Q: What chemical problem does this site pose? The target is a polymerase beta nucleotidyltransferase domain-containing protein from Bacteria candidate phyla, and the binder is an 82-residue helical minibinder.

Target sequence: MTDKEMKKRIKQIIFRHLPPKEYQVFLYGSRVTGKAWQWSDYDVGIMGKKPVPTMTLVEIEDDLENSDLPVMVEVVDFYKVGESFKQLALQKVESWN

Starting design: MTREDYARMFRRLARRFPDVADYVERIARRLERVRDLEAVDAFERRAERVLREMGDSEASEVLRRRAKKVLLMIRLDLEEEQ

In silico complex, binder last:
């Protein structure tokens, strides 16, 4: 499964549960900065004007874990993230909506 | 994010790598007790020892990378509290 196919599948799972008009979804971390390696996660951030509802996040996480994706996907709600880490992570992202 | 949020990030890895669930739980429990920068350094050393006990594998590399990320987030959170 190629990187392009992985991204398409992850996006489909996330946007099944999350309204793209209310939340920005983006890839960050090693797969964007060029430091990815054989087992690197897909680090996915979500940011809106309010936190992602807990049940929505659980449903996204469960669908990703029950998928046939050969890699780990970590989803983080950036509404809950501290400002210093947010500033660092948002220096380089790949927008998905 | 709380220490419980960070510990949950580790505990979800046990679902992907069930064979190392005991190691994951050991790390997550320690992480919940980290309250200052000195404790972060102590936790980092202990997590490294646990990861060495696991040996080299996909699971240990994923856990190592997750630990580095979470520790960075915690350090930055603690520095903001000053």
């Amino acid at each position: 499964m190629t990187d392009k196919e992985m991204k398409k599948r992850i996006k489909q799972i996330i946007f099944r549960h999350l309204p793209p008009k209310e939340y920005q979804v983006f890839l960050y971390g090693s797969r964007v900065t060029g430091k990815a390696w054989q087992w690197s996660d897909y680090d996915v951030g979500i940011m809106g004007k309010k936190p992602v509802p807990t049940m929505t996040l659980v449903e996204i996480e469960d669908d990703l874990e029950n998928s046939d994706l050969p890699v780990m996907v970590e989803v983080v709600d950036f509404y809950k993230v501290g400002e210093s880490f947010k500033q660092l992570a948002l220096q380089k992202v790949e927008s998905w909506n | 994010m709380t220490r419980e949020d960070y510990a949950r990030m580790f505990r979800r890895l046990a679902r992907r790598f069930p064979d190392v669930a005991d190691y994951v739980e050991r790390i997550a429990r320690r992480l919940e007790r980290v309250r200052d920068l000195e404790a972060v350094d102590a936790f980092e050393r202990r997590a490294e020892r646990v990861l060495r006990e696991m040996g080299d594998s996909e699971a240990s590399e994923v856990l190592r990378r997750r630990a580095k990320k979470v520790l960075l987030m915690i350090r930055l959170d603690l520095e903001e509290e000053q």

A: The target's surface is mixed. Glu61, Asp62 and Glu65 line one helix, and Asp41, Asp43 and Glu74 add more negative charge on and beside the strands. Among them lie greasy residues such as Met72, Val76, Val81 and Phe85, plus one lysine, Lys80. A binder has to answer acid and grease side by side, mainly with its first and fourth helices. Everything said here about structure or effect is computed: the complexes are predicted, and the edits are judged on those modelled interfaces, not by experiment.

Q: The first variant is D5Y + M9L + R65E. Binder Asp5 and Met9 are on helix 1, Arg65 on helix 4. What do they touch, and what follows?

A: Asp5 only grazes target Lys80, Met9 packs against Glu74, and Arg65 lies on Trp37. Together the edits bring a predicted gain and become the baseline. Tyr5 now hydrogen-bonds to the backbone of Asp77 and packs on Lys80, Leu9 reaches Val76, and Glu65 hardly meets Trp37. Neighbouring binder Tyr6 also gains contacts with Val81 and Gly82, while Met1 lets go of Lys80 and Val81. The three edits can't be credited separately.

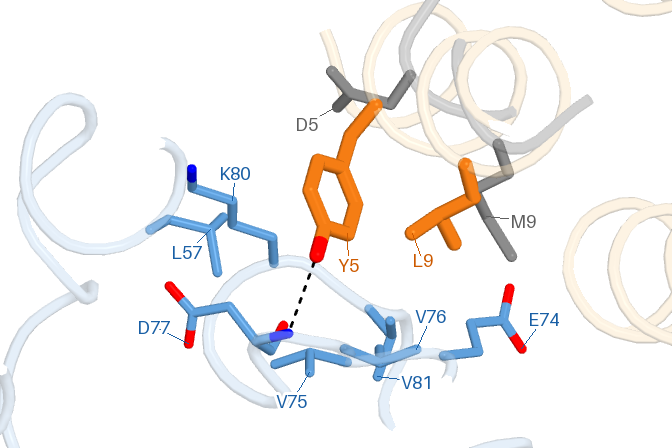
D5Y and M9L near target Val76, Asp77 and Lys80, with old side chains in gray, new ones in orange and target residues in blue. The close-ups each come from a single predicted structure, whose polar contacts are dashed; the text follows the consensus of the predictions, so the two can differ.

Q: Next is R66Y, on helix 4. Arg66 forms salt bridges with target Asp41 and Glu74. Can an aromatic ring stand in?

A: The edit is predicted to be highly damaging, so the baseline stays. The model can't place Tyr66 with any confidence. A likely reason is that tyrosine carries no positive charge to offer the two acids.

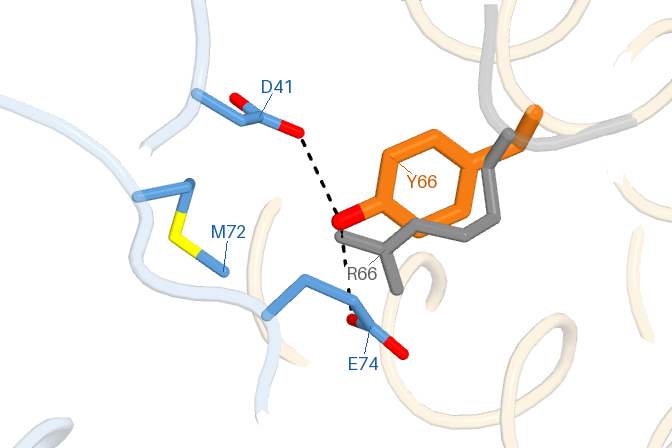
R66Y beside target Asp41, Met72 and Glu74.

Q: What about R30L? Arg30 sits on helix 2 and has no lasting contact with the target.

A: This variant is predicted to improve binding, and Leu30 joins the baseline. Yet the leucine doesn't touch the target either, so the contacts leave the gain unexplained.

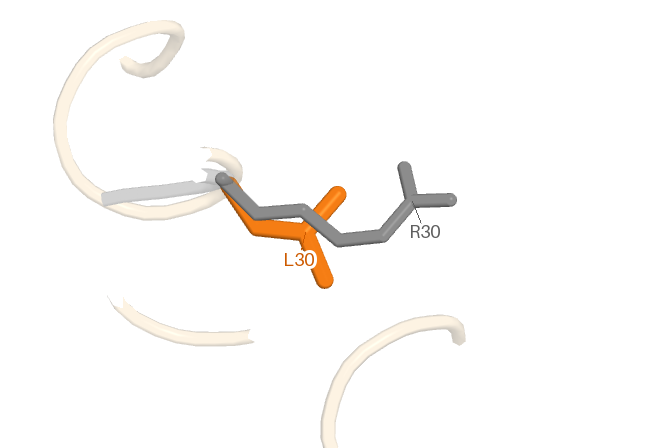
R30L on helix 2, with no target residue close enough to be drawn.

Q: Then R12S, on helix 1. Arg12 packs on target Glu61 and pairs with Glu61, Asp62 and Glu65. Does a small polar residue suffice?

A: A predicted loss; the edit is dropped. Ser12 just brushes target Glu65. Serine is short and uncharged, which probably leaves the acidic cluster unanswered.

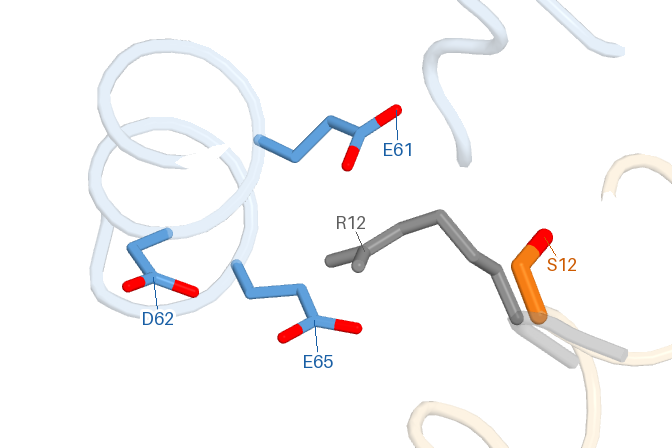
R12S facing target Glu61, Asp62 and Glu65.

Q: Y5D puts the original aspartate back at position 5, replacing the tyrosine that bonds to the Asp77 backbone and packs on Lys80. What happens?

A: Binding is predicted to suffer badly, and Tyr5 remains in the baseline. Asp5 finds no steady partner, and Tyr6 loses Val81 and Gly82, although Met1 regains its backbone bond to Lys80. As a single edit, this shows that Tyr5 matters in this baseline. Aspartate probably lacks the size and the ring to replace it.

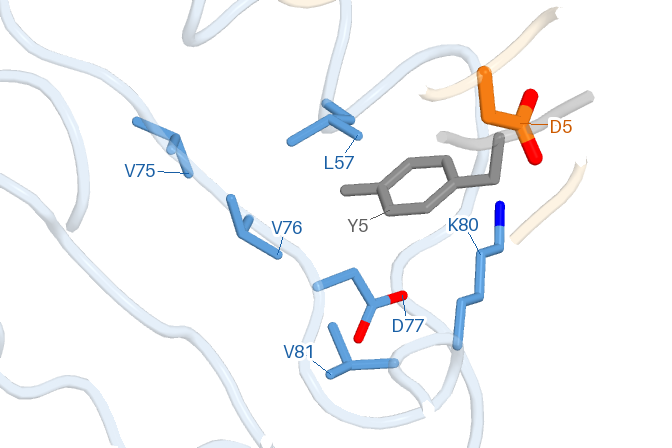
Y5D near target Val76, Asp77, Lys80 and Val81.

Q: K69R keeps the positive charge on helix 4. Lys69 hydrogen-bonds to target Tyr28, packs on Tyr28 and Glu74, and pairs with Asp43 and Glu74. Is arginine equivalent?

A: Not in the predictions, which show a loss, so lysine stays. Arg69 keeps both salt bridges but gives up Tyr28. Charge alone, it seems, isn't all this position supplies.

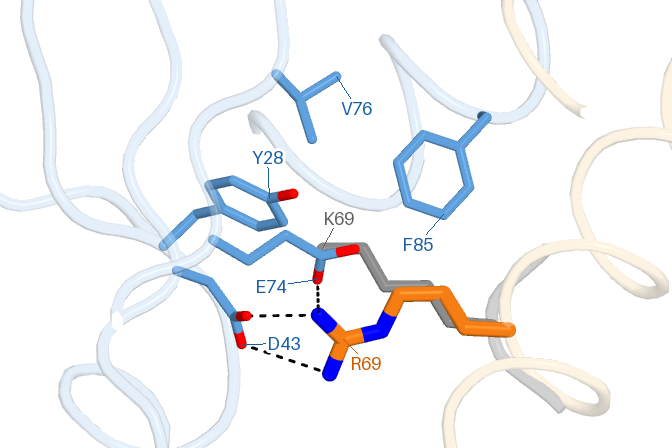
K69R among target Tyr28, Asp43 and Glu74.

Q: S60R adds a positive charge on helix 4, where Ser60 has no steady target contact. Does it help?

A: The edit is predicted to be tolerated, with essentially no change, and it isn't carried forward. Arg60 finds no steady contact, so its charge probably has no close partner.

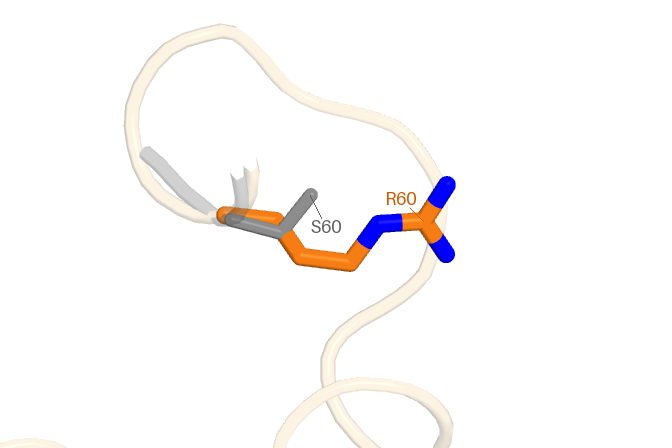
S60R on helix 4, with no target residue near enough to be drawn.

Q: And V62D? Val62, also on helix 4, packs against target Met72.

A: A large predicted loss; valine stays. Asp62 of the binder has no confidently modelled position. A charged side chain is probably a poor match for greasy Met72.

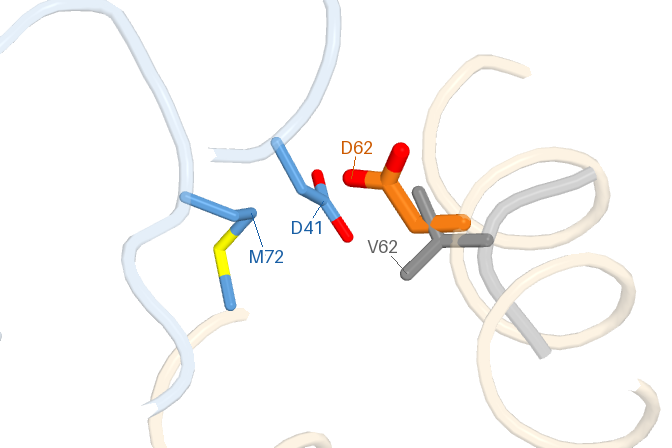
V62D near target Asp41 and Met72.

Q: R12D returns to the arginine that faces target Glu61, Asp62 and Glu65, this time with an acid. How does it fare?

A: It is predicted to impair binding, and the baseline is unchanged. Asp12 sits close to target Glu61 with the same negative charge, so repulsion is the likely problem. Binder Glu80 also loses its hydrogen bond to the backbone of Ser84.

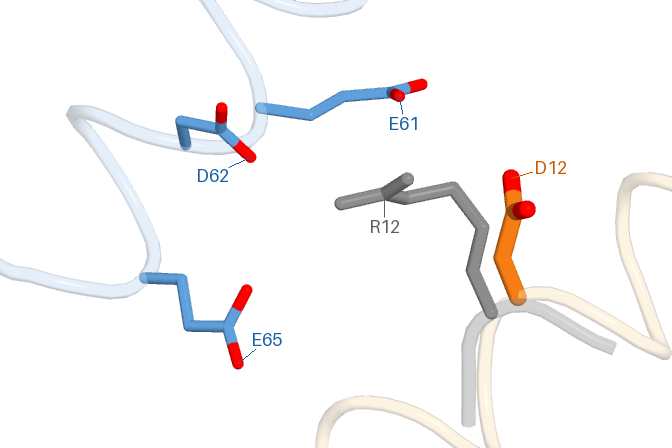
R12D facing target Glu61, Asp62 and Glu65.

Q: One turn further along helix 1, Arg15 pairs with target Asp62 and Glu65. What does R15H do?

A: Very little: the variant is predicted to match the baseline, which keeps arginine. His15 only skims those two acids. Perhaps Arg12, which serves the same patch, makes this second arginine less critical.

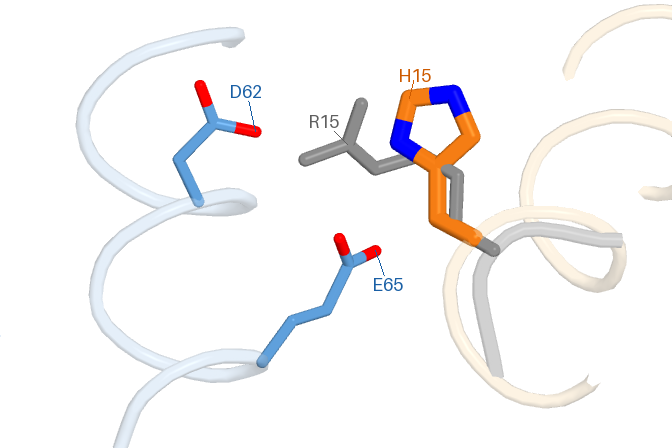
R15H beside target Asp62 and Glu65.

Q: Now four edits at once: T2R + F17N + E32G + K69R. Thr2 brushes Lys80, Phe17 packs on Met72, Glu32 touches nothing steadily, and Lys69 holds Tyr28, Asp43 and Glu74. What is the result?

A: A predicted loss, and none of the four is kept. Arg2 gains packing on Lys80, Val81 and Gly82, but Asn17 scarcely meets Met72, and Arg69 again loses Tyr28 while keeping its salt bridges. K69R is also unfavorable alone, so it may contribute here; the other three can't be told apart.

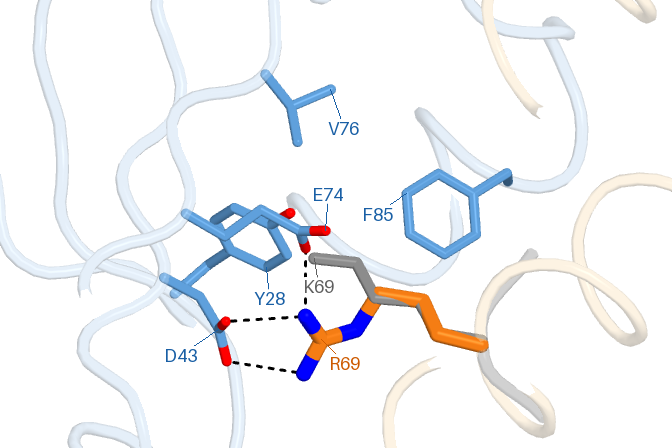
K69R, one of this variant's edits, near target Tyr28, Asp43, Glu74 and Phe85.

Q: F17Y + L76I + D77Q makes three modest swaps. Phe17 packs on Met72, Leu76 packs on Ser84 and Phe85, and Asp77 lies near Gly82. Do they pass?

A: They are predicted to be severely damaging together, and the baseline stands. None of the three new side chains is placed confidently, so the model shows neither which edit is at fault nor why.

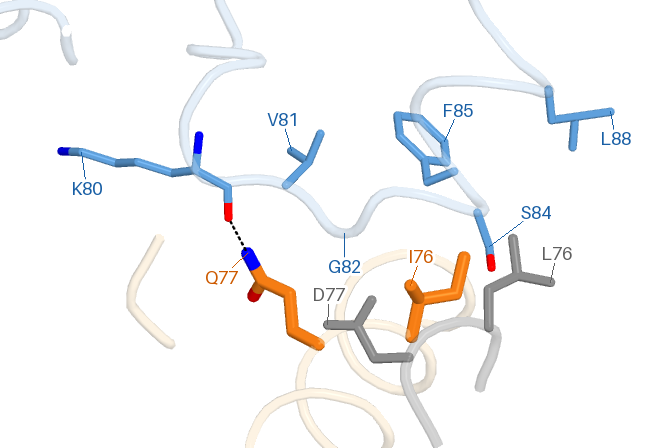
L76I and D77Q near target Gly82, Ser84 and Phe85.

Q: E65R restores the starting arginine on helix 4. Binder Glu65 has no steady target contact. Which residue serves better?

A: Arginine: the edit is predicted to be advantageous and enters the baseline. Arg65 forms a salt bridge with target Asp41, and that opposite-charge pairing probably outweighs the contacts Glu80 loses at Ser84.

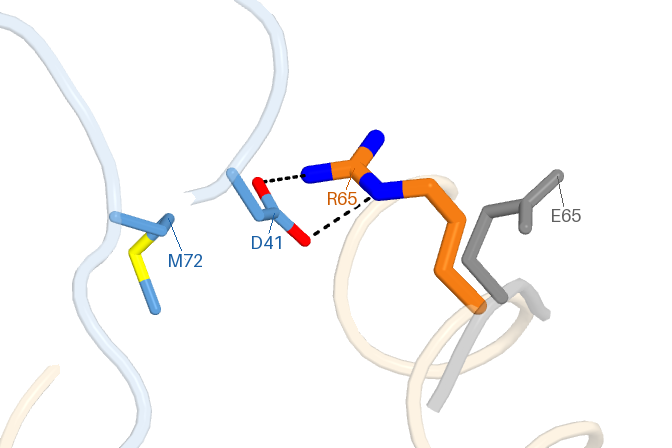
E65R near target Asp41 and Met72.

Q: S57E changes a loop residue with no steady target contact. Any effect?

A: None to speak of; it is predicted to be neutral, and serine stays. Glu57 also stays clear of the target, which fits the flat result.

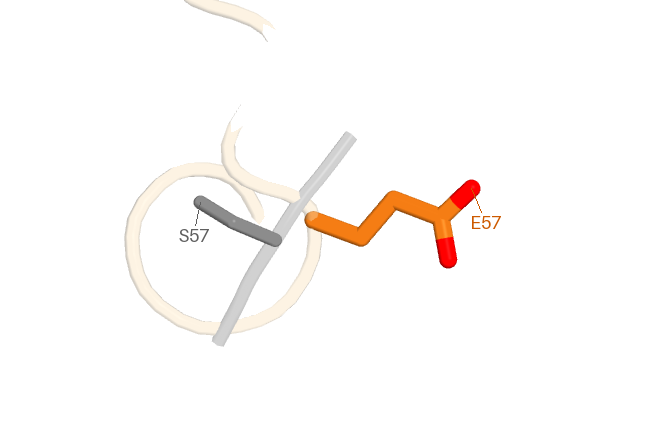
S57E in the loop, with no target residue close enough to be drawn.

Q: L13F enlarges a helix 1 side chain that lightly touches target Met72. Is more surface better?

A: Here it is predicted to be strongly damaging, so leucine remains. Phe13 does pack on Met72 and Glu74, and Arg66 gains salt bridges with Asp41 and Asp43. The added contacts don't explain the loss; the bulkier ring may simply fit poorly.

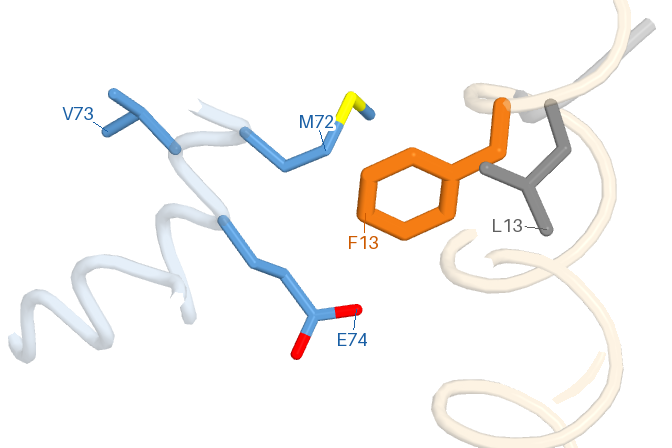
L13F near target Met72, Val73 and Glu74.

Q: Next, T2S + D36S + V70Y + E80D. Thr2 brushes Lys80 and Gly82, Glu80 hydrogen-bonds to Ser84, and Asp36 and Val70 have no steady contact. What do they do together?

A: They give a predicted gain, and all four join the baseline. Ser2 hydrogen-bonds to the Lys80 backbone, Tyr70 bonds to and packs on Glu74, and Asp80 holds Ser84 by side chain and backbone. Leu9 loses its packing on Val76, and Lys69 its packing on Tyr28. The new polar contacts probably help, but the gain can't be divided among the edits.

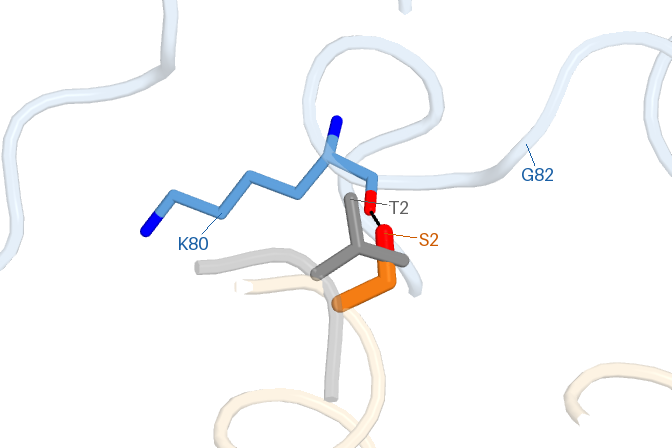
T2S near target Lys80 and Gly82.

Q: L9M + R33E + S57E follows. Leu9 lightly touches Glu61, Glu74, Val75 and Val76, while Arg33 and Ser57 have no steady contact. Does anything shift?

A: The set is predicted to be tolerated, with no real change, and isn't adopted. Met9 packs on Val76, and the two glutamates stay away from the target. Leucine and methionine are both greasy, which may be why the swap matters little.

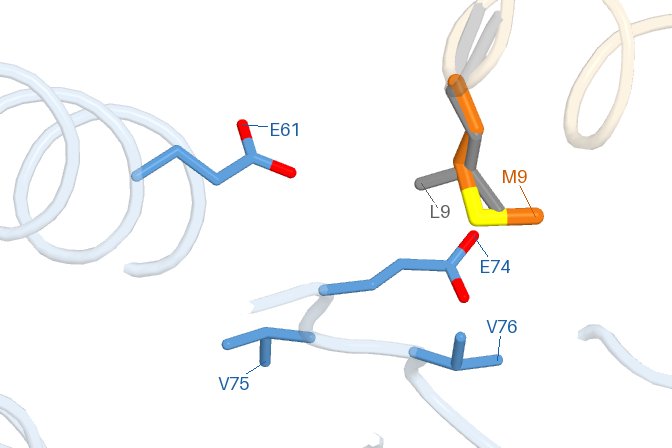
L9M near target Glu61, Glu74, Val75 and Val76.

Q: Last, Y5F removes only the hydroxyl from Tyr5, which bonds to the Asp77 backbone and packs on Asp77 and Lys80. Is the ring enough?

A: No: a large predicted loss, and tyrosine stays. Phe5 still packs, on Val76 and Lys80, but it can't make the hydrogen bond, which is probably much of what Tyr5 provides.

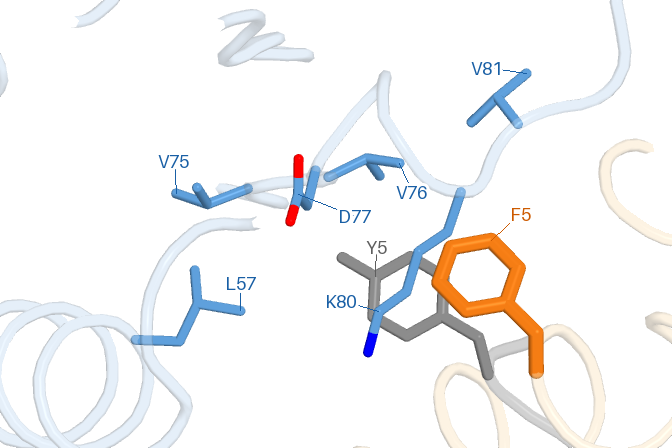
Y5F near target Val76, Asp77 and Lys80.

Q: Which design stands at the end?

A: The baseline set by T2S + D36S + V70Y + E80D, which also carries D5Y, M9L and R30L, with arginine back at 65. It is predicted to be far better than the start.

Final design: MSREYYARLFRRLARRFPDVADYVERIARLLERVRSLEAVDAFERRAERVLREMGDSEASEVLRRRAKKYLLMIRLDLEDEQ

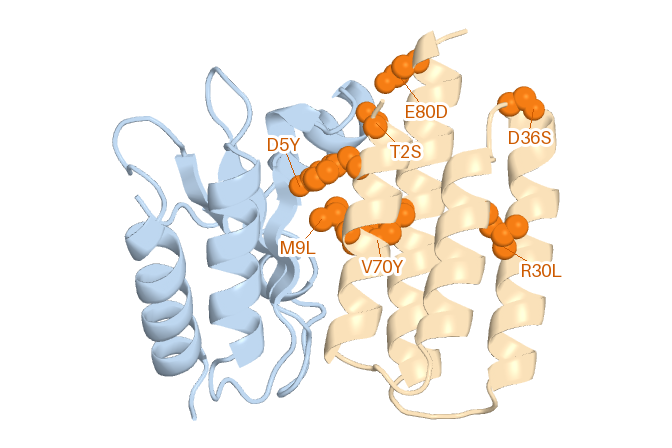
The whole final complex, with the target in pale blue, the binder in pale orange and side chains that differ from the start as orange spheres.

Q: So what does this target want from a binder?

A: The predictions favor positive charge where the target is acidic. Arg12 should face Glu61, Asp62 and Glu65, since neither serine nor aspartate replaces it; Arg15 beside it is more negotiable. On helix 4, Arg66 and Arg65 answer Asp41, and position 69 favors lysine, which reaches Tyr28 as well as Asp43 and Glu74.

Position 5 wants a tyrosine, with both ring and hydroxyl, at Asp77 and Lys80. Around Met72, the predictions favor a greasy Val62 and a Leu13 no larger than it is. Phe17 and Leu76 look worth keeping, though their replacements were only tried in groups. Small polar Ser2, Tyr70 and Asp80 suit Lys80, Glu74 and Ser84, with the same caution.

What to avoid is an acid facing the acidic helix, a charge against Met72, or extra bulk at position 13. More contacts don't guarantee a better prediction, and Leu30 is a reminder that some gains remain unexplained.